The target was a tail fiber assembly protein from Hafnia.

Target sequence: MFDNAVIKNPRTNNKAIYIDLDIDCDGEIYPYTATPTDTEVSSVVLYHRALAGDFGEVVILDRDFAAENEAIKSERIGEADRQIALLNDAIELDMATEGEKEAFTTWRKYRVLLNRIDTNGHDIEWPTPPQ

Starting antibody Fv, numbered sequentially along each chain: VH: QVQLVQSGAEVKKPGASVKVSCKASGYIITSRALSWVRQAPGQGLEWMGVIWPRGDTEYAQKLQGRVTMTTDTSTSTAYMELRSLRSDDTAVYYCARLPTPEGAVWGQGTTVTVSS VL: DIQMTQSPSSLSASVGDRVTITCRASEDIGLSLSWYQQKPGKAPKLLIYAAEVLLTGVPSRFSGSGSGTDFTLTISSLQPEDFATYYCQQLLSSYTFGQGTKLEIK

All structures and binding outcomes here were predicted by computation, and none came from an assay.

The first trial was S to W at light position 32, in CDR-L1. The serine had hydrogen-bonded to target H48 and the backbone of target P36. The substitution appeared highly detrimental to predicted binding, and no reliable pose emerged. Tryptophan was probably too bulky for the space between the target's P36 loop and H48 helix. The starting design remained the baseline.

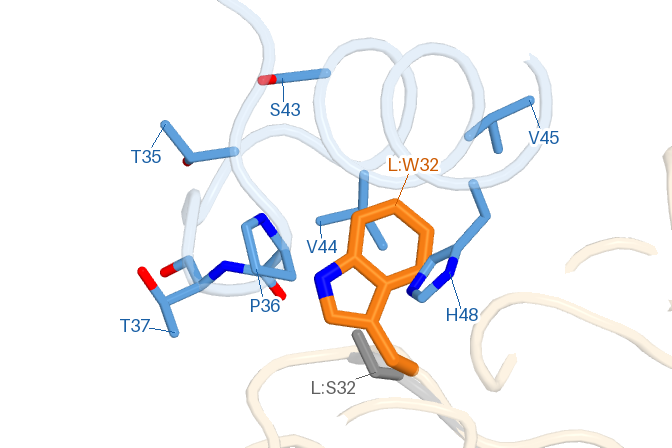
S to W at light 32 overlaid on the earlier pose near target P36, V44 and H48, with the old side chain gray, the new one orange and target residues blue. These views use one predicted model apiece and draw its polar contacts as dashes; some don't hold up in repeat predictions, and the text doesn't count them.

Next came R to G at heavy position 54, in CDR-H2, where the arginine had rested against target E57 and I60. Binding was evaluated computationally, and the substitution helped. Glycine only grazed E57, and salt bridges from heavy D56 to target K15 and heavy E102 to target R49 disappeared. The contacts did not explain the gain, though glycine's backbone freedom may have suited the loop. This became the baseline.

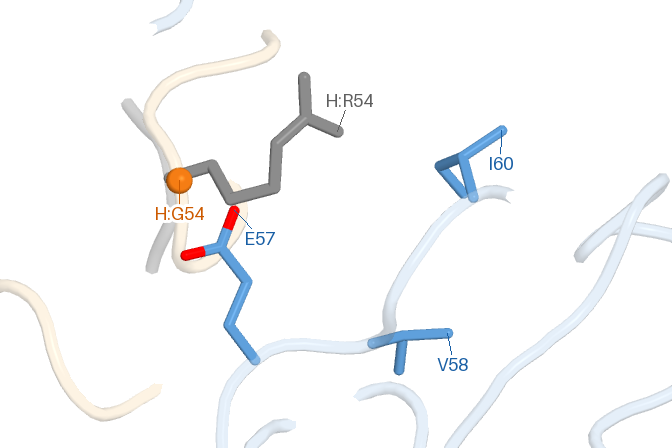
R to G at heavy 54, beside target E57, V58 and I60.

Trial 3 combined R to D at heavy position 32, W to L at heavy 52 and P to E at heavy 101. The arginine had bonded to the target's G53 backbone and paired with its D54, the tryptophan had covered target K15 and L51, and the proline had touched target V45 and R49. On a quick computational pass, the set seemed to hurt binding badly. No dependable pose was found. Aspartate facing D54 could have been repulsive, but the blame could not be divided. The baseline stood.

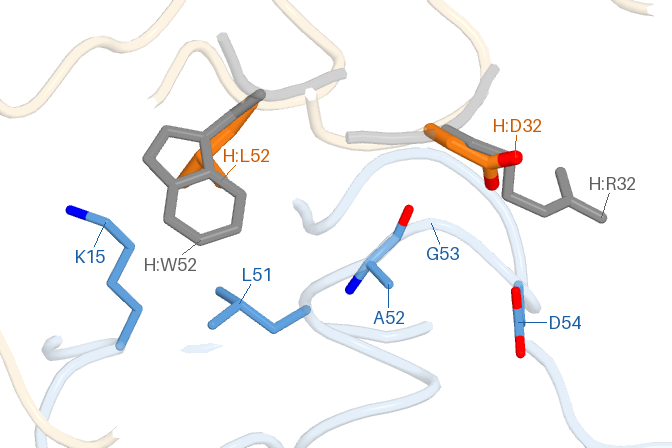
R to D at heavy 32 and W to L at heavy 52, with target K15, L51, G53 and D54.

Trial 4 made S to R at heavy position 31, L to Y at heavy 98 and S to N at light 32. Heavy S31 had brushed target A52 and G53, heavy L98 had brushed A52, and light S32 had bonded to target P36 and H48. The predicted verdict was beneficial, and all three entered the baseline.

Heavy R31 stayed peripheral. Heavy Y98, in CDR-H3, hydrogen-bonded to target H48 and lay against H48, L51 and A52, while light N32 kept the serine's bonds and added packing against P36. Packing against target R49 passed from heavy P101 to T100. Closer coverage of the helix and adjoining loop plausibly helped, though no substitution was isolated.

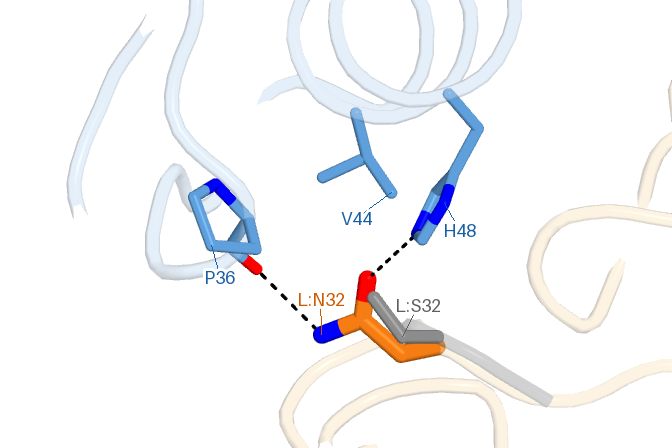
S to N at light 32, with target P36, V44 and H48.

Trial 5 changed R to Y at heavy position 32, G to R at heavy 54 and Y to L at heavy 98. These had supplied, respectively, bonds to target G53 and D54, a faint touch on E57, and the contacts around H48. The combination appeared strongly detrimental to modelled binding and was dropped. Heavy Y32 lay against G53 and D54 without bonding, R54 returned to E57 and I60, and L98 hardly reached A52. The lost polar bonds probably contributed.

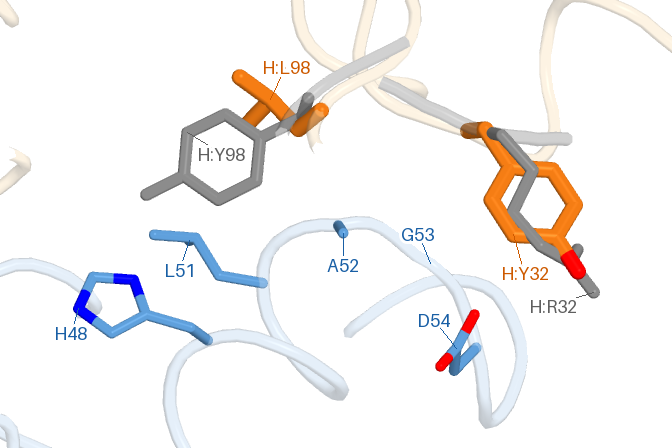
R to Y at heavy 32 and Y to L at heavy 98, along target H48, L51, A52, G53 and D54.

Trial 6 tried W to D at heavy position 52, Y to Q at heavy 98 and E to D at heavy 102. The old residues had contacted target L51, the H48 patch and R49, in that order. When evaluated, they hurt predicted binding severely and were discarded. Heavy D52 formed a salt bridge with target K15, but Q98 met only A52, D102 had no stable contact, and heavy R32 lost its bond to G53. The new charge pair apparently could not make up for those losses.

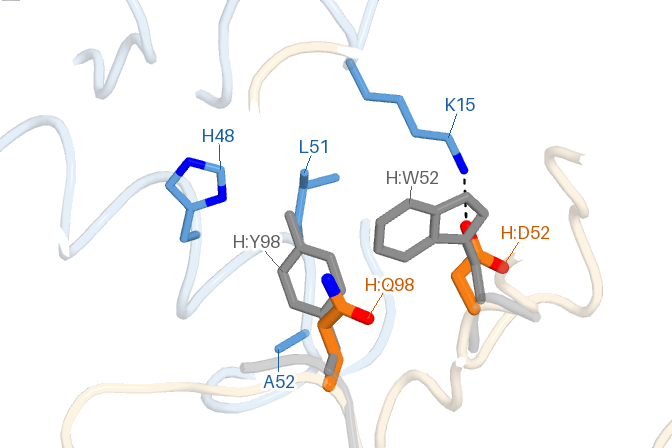
Y to Q at heavy 98 and W to D at heavy 52, with target K15, H48, L51 and A52.

Trial 7 was A to W at heavy position 33, in CDR-H1. The alanine had sat against target A52, sharing a backbone-to-backbone hydrogen bond. A quick pass predicted much poorer binding, so alanine stayed. Tryptophan reached target L51 as well as A52, but the backbone bond vanished, as did the one from heavy R32 to target G53. The large ring likely held the two backbones apart.

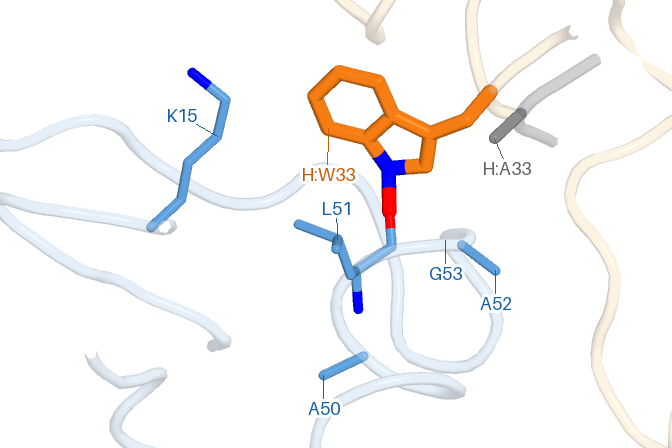
A to W at heavy 33, near target K15, L51, A52 and G53.

Trial 8 paired A to M at heavy position 33 with Y to S at heavy 98, replacing the alanine against target A52 and the tyrosine bonded to H48. The computed verdict was detrimental, and neither was kept. Methionine preserved the backbone bond and packing, suggesting that a flexible side chain could fit. Serine only skimmed A52, making the missing tyrosine the likelier cause.

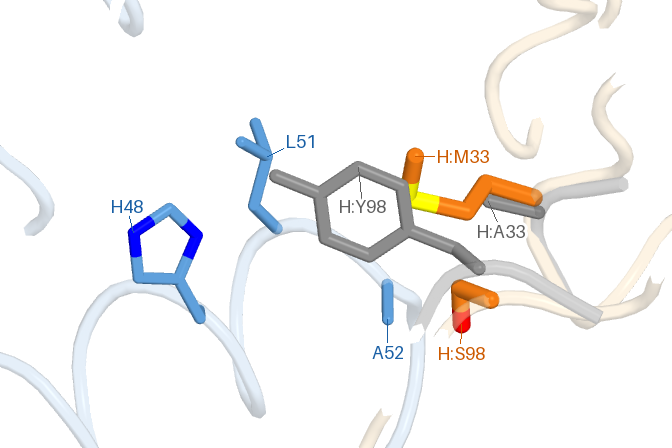
A to M at heavy 33 and Y to S at heavy 98, with target H48, L51 and A52.

Trial 9 was N to H at light position 32, where asparagine had linked target P36 and H48. It appeared very detrimental to predicted binding, so asparagine stayed. Histidine retained the hydrogen bonds and added packing against target V44, Y47 and H48, while light L92 lost touch with P36. The contacts alone did not explain so large a drop. Together with the tryptophan result, it suggested that rings crowded this site.

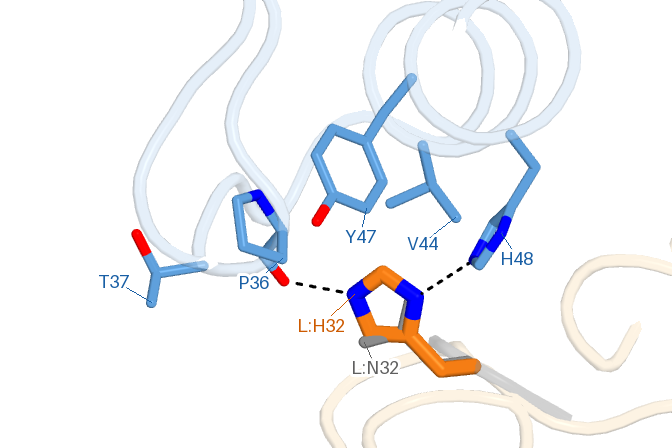
N to H at light 32, among target P36, T37, V44, Y47 and H48.

Trial 10 was A to Q at light position 50, in CDR-L2, where alanine had lightly touched target V41, V44 and V45. In the computed evaluation, it neither helped nor hurt binding and was not adopted. Glutamine settled against V44, V45 and H48. Heavy P53 and P101 picked up contacts too, but heavy Y98 lost target L51, so the changes may have offset each other.

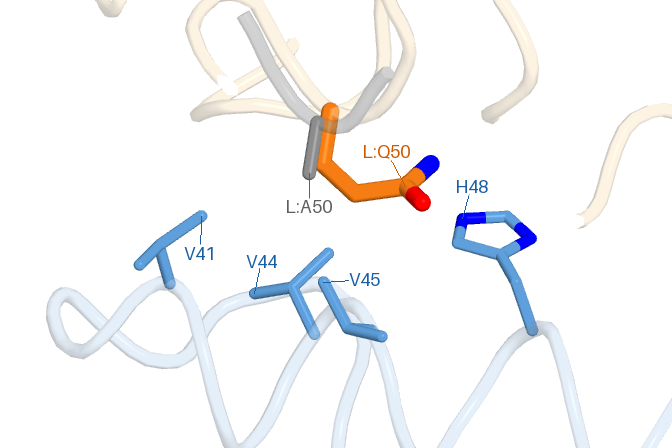
A to Q at light 50, facing target V41, V44, V45 and H48.

Trial 11 combined G to F at light position 30 with Y to L at light 49. The glycine had made no lasting contact, while the tyrosine, a framework residue, had leaned on target V45 and H48. On a quick pass, the pair seemed to help predicted binding, and both joined the baseline.

Light F30 rested on target T37, and light L49 made no steady contact. Meanwhile, light L91 reached target H48 and heavy P101 regained R49. The phenylalanine may have added useful surface, or the smaller leucine may have let the helix settle differently; the trial could not separate these explanations.

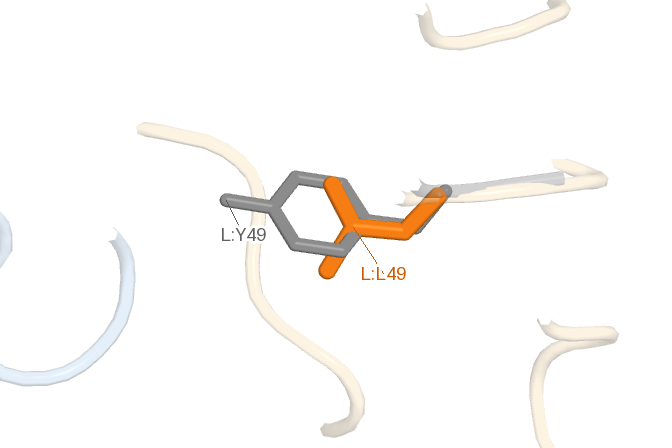
Y to L at light 49, with the old binder overlaid on the new pose and no target residue near enough to draw.

Trial 12 was L to I at light position 31, where leucine had touched target T39, V41 and V44. The predicted verdict was inconsequential, and leucine was retained. Isoleucine lost T39 but still met the valines, suggesting that either aliphatic shape suited this hydrophobic patch.

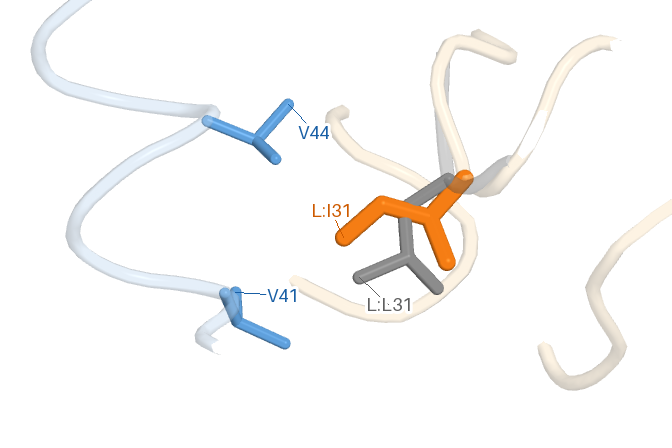
L to I at light 31 beside target V41 and V44, with the old binder overlaid on the new pose.

Trial 13 made D to R at heavy position 56, Y to G at heavy 98 and L to D at light 92. In this baseline, the aspartate had paired with target K15, the tyrosine had covered the H48 patch, and the leucine had touched P36. The set appeared highly detrimental to predicted binding, gave no trustworthy pose and was dropped. Arginine facing a lysine, the missing ring and a charge beside nonpolar P36 were all plausible causes.

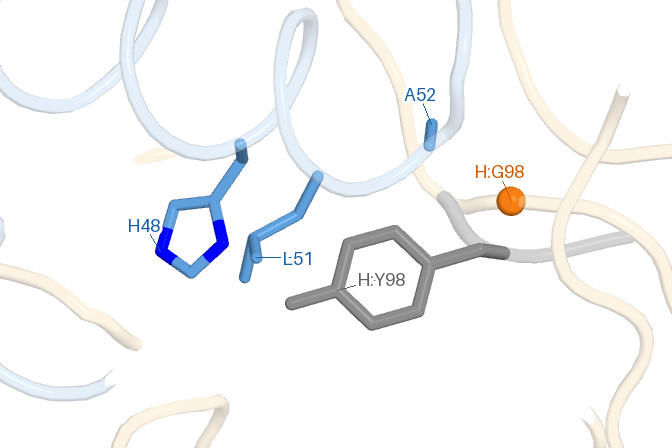
Y to G at heavy 98 overlaid on the earlier pose, with target H48, L51 and A52.

Trial 14 combined G to N at heavy position 54, T to E at heavy 100 and A to Q at light 50. The threonine had packed against target R49, while the glycine and alanine had only grazed E57 and the helix valines, respectively. Evaluation predicted that the set hurt binding greatly, and the baseline held. No convincing pose emerged. Light Q50 had been neutral on an earlier baseline, so suspicion fell on the heavy substitutions, perhaps through lost loop flexibility or added negative charge near target D54.

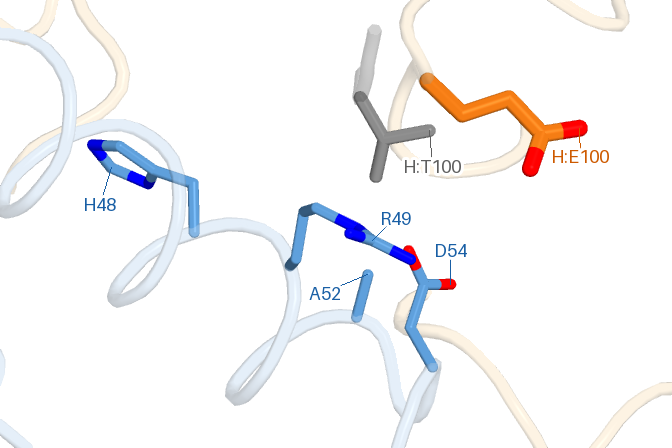
T to E at heavy 100 overlaid on the earlier pose, with target H48, R49, A52 and D54.

Trial 15 changed W to P at heavy position 52, P to S at heavy 53 and Y to H at heavy 98. The tryptophan had covered target K15 and L51, the proline had skimmed the region around A52, and the tyrosine had bonded to H48. A quick pass suggested weaker predicted binding, so none was kept. Histidine reproduced the tyrosine's contacts, and heavy S53 and G54 gained backbone bonds to target V58 and K15. Heavy P52, however, lost L51, and that missing hydrophobic cover may have outweighed the gains.

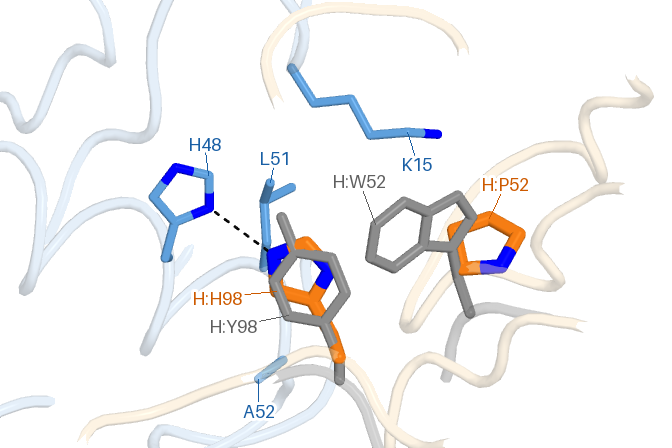
Y to H at heavy 98 and W to P at heavy 52, with target K15, H48, L51 and A52.

Trial 16 restored starting residues: Y to L at heavy position 98, F to G at light 30 and N to S at light 32. The outgoing residues had packed against the target's H48 patch, T37 and P36, respectively. The computed verdict was detrimental, and the baseline stayed. Leucine touched only A52, glycine lost T37, and serine kept its hydrogen bonds without the packing. This supported the value of the three outgoing residues as a group.

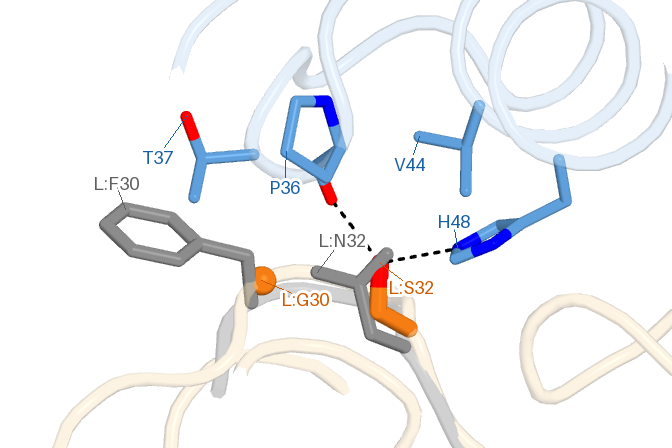
N to S at light 32 and F to G at light 30, with target P36, T37, V44 and H48.

Trial 17 paired Y to R at heavy position 98 with N to D at light 32. Both old residues had bonded to target H48, and the asparagine also to the P36 backbone. The pair appeared strongly detrimental to predicted binding and was rejected. Both new residues still bonded to H48, but arginine no longer packed against it, and aspartate lost the P36 bond. A likely factor was that aspartate, unlike serine or asparagine, could not donate a hydrogen bond to a backbone carbonyl.

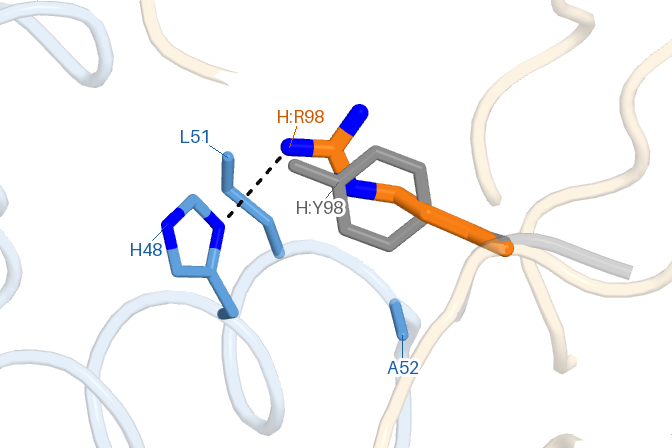
Y to R at heavy 98, with target H48, L51 and A52.

The best design overall came from trial 11, with a confidently modelled interface and far better predicted binding than the start. It carried heavy S to R at 31, R to G at 54 and L to Y at 98, plus light G to F at 30, S to N at 32 and Y to L at 49.

Final sequence: VH: QVQLVQSGAEVKKPGASVKVSCKASGYIITRRALSWVRQAPGQGLEWMGVIWPGGDTEYAQKLQGRVTMTTDTSTSTAYMELRSLRSDDTAVYYCARYPTPEGAVWGQGTTVTVSS VL: DIQMTQSPSSLSASVGDRVTITCRASEDIFLNLSWYQQKPGKAPKLLILAAEVLLTGVPSRFSGSGSGTDFTLTISSLQPEDFATYYCQQLLSSYTFGQGTKLEIK

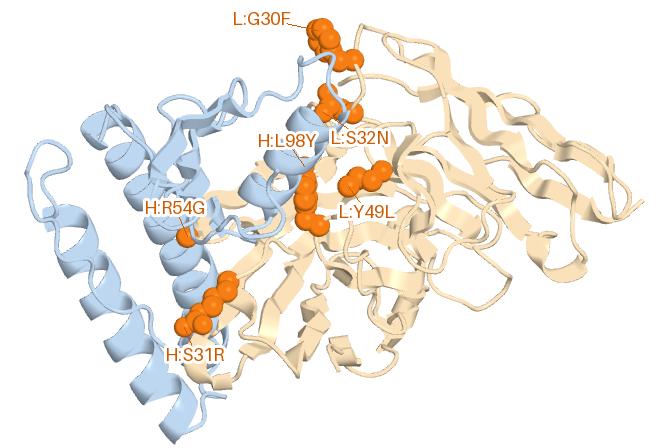
The whole final complex, with the target pale blue, the binder pale orange and side chains differing from the start as orange spheres.

The predictions favored a binder that covered the target helix from V41 to A52 and hydrogen-bonded to the loops at both ends. Around target H48, they favored tyrosine at heavy 98 and a small, neutral hydrogen-bond donor at light 32. Every set that replaced the tyrosine did worse, though it was never changed alone. At the A52 end, they favored alanine at heavy 33 and glycine at heavy 54, with heavy R32 and D56 complementing target D54 and K15.

Nonpolar contacts completed the favored interface: heavy W52 on target L51, heavy P101 on V45 and R49, leucine or isoleucine at light 31 on V41 and V44, and light F30 and L92 on the P36 and T37 loop. The clearest things to avoid were rings at light 32 and tryptophan at heavy 33. Charge reversals at heavy 32 and 56 also looked unfavorable, but were tried only in combinations. Extra contacts did not by themselves improve predicted binding, so the predictions favored preserving close fit and backbone hydrogen bonds over simply adding bulk.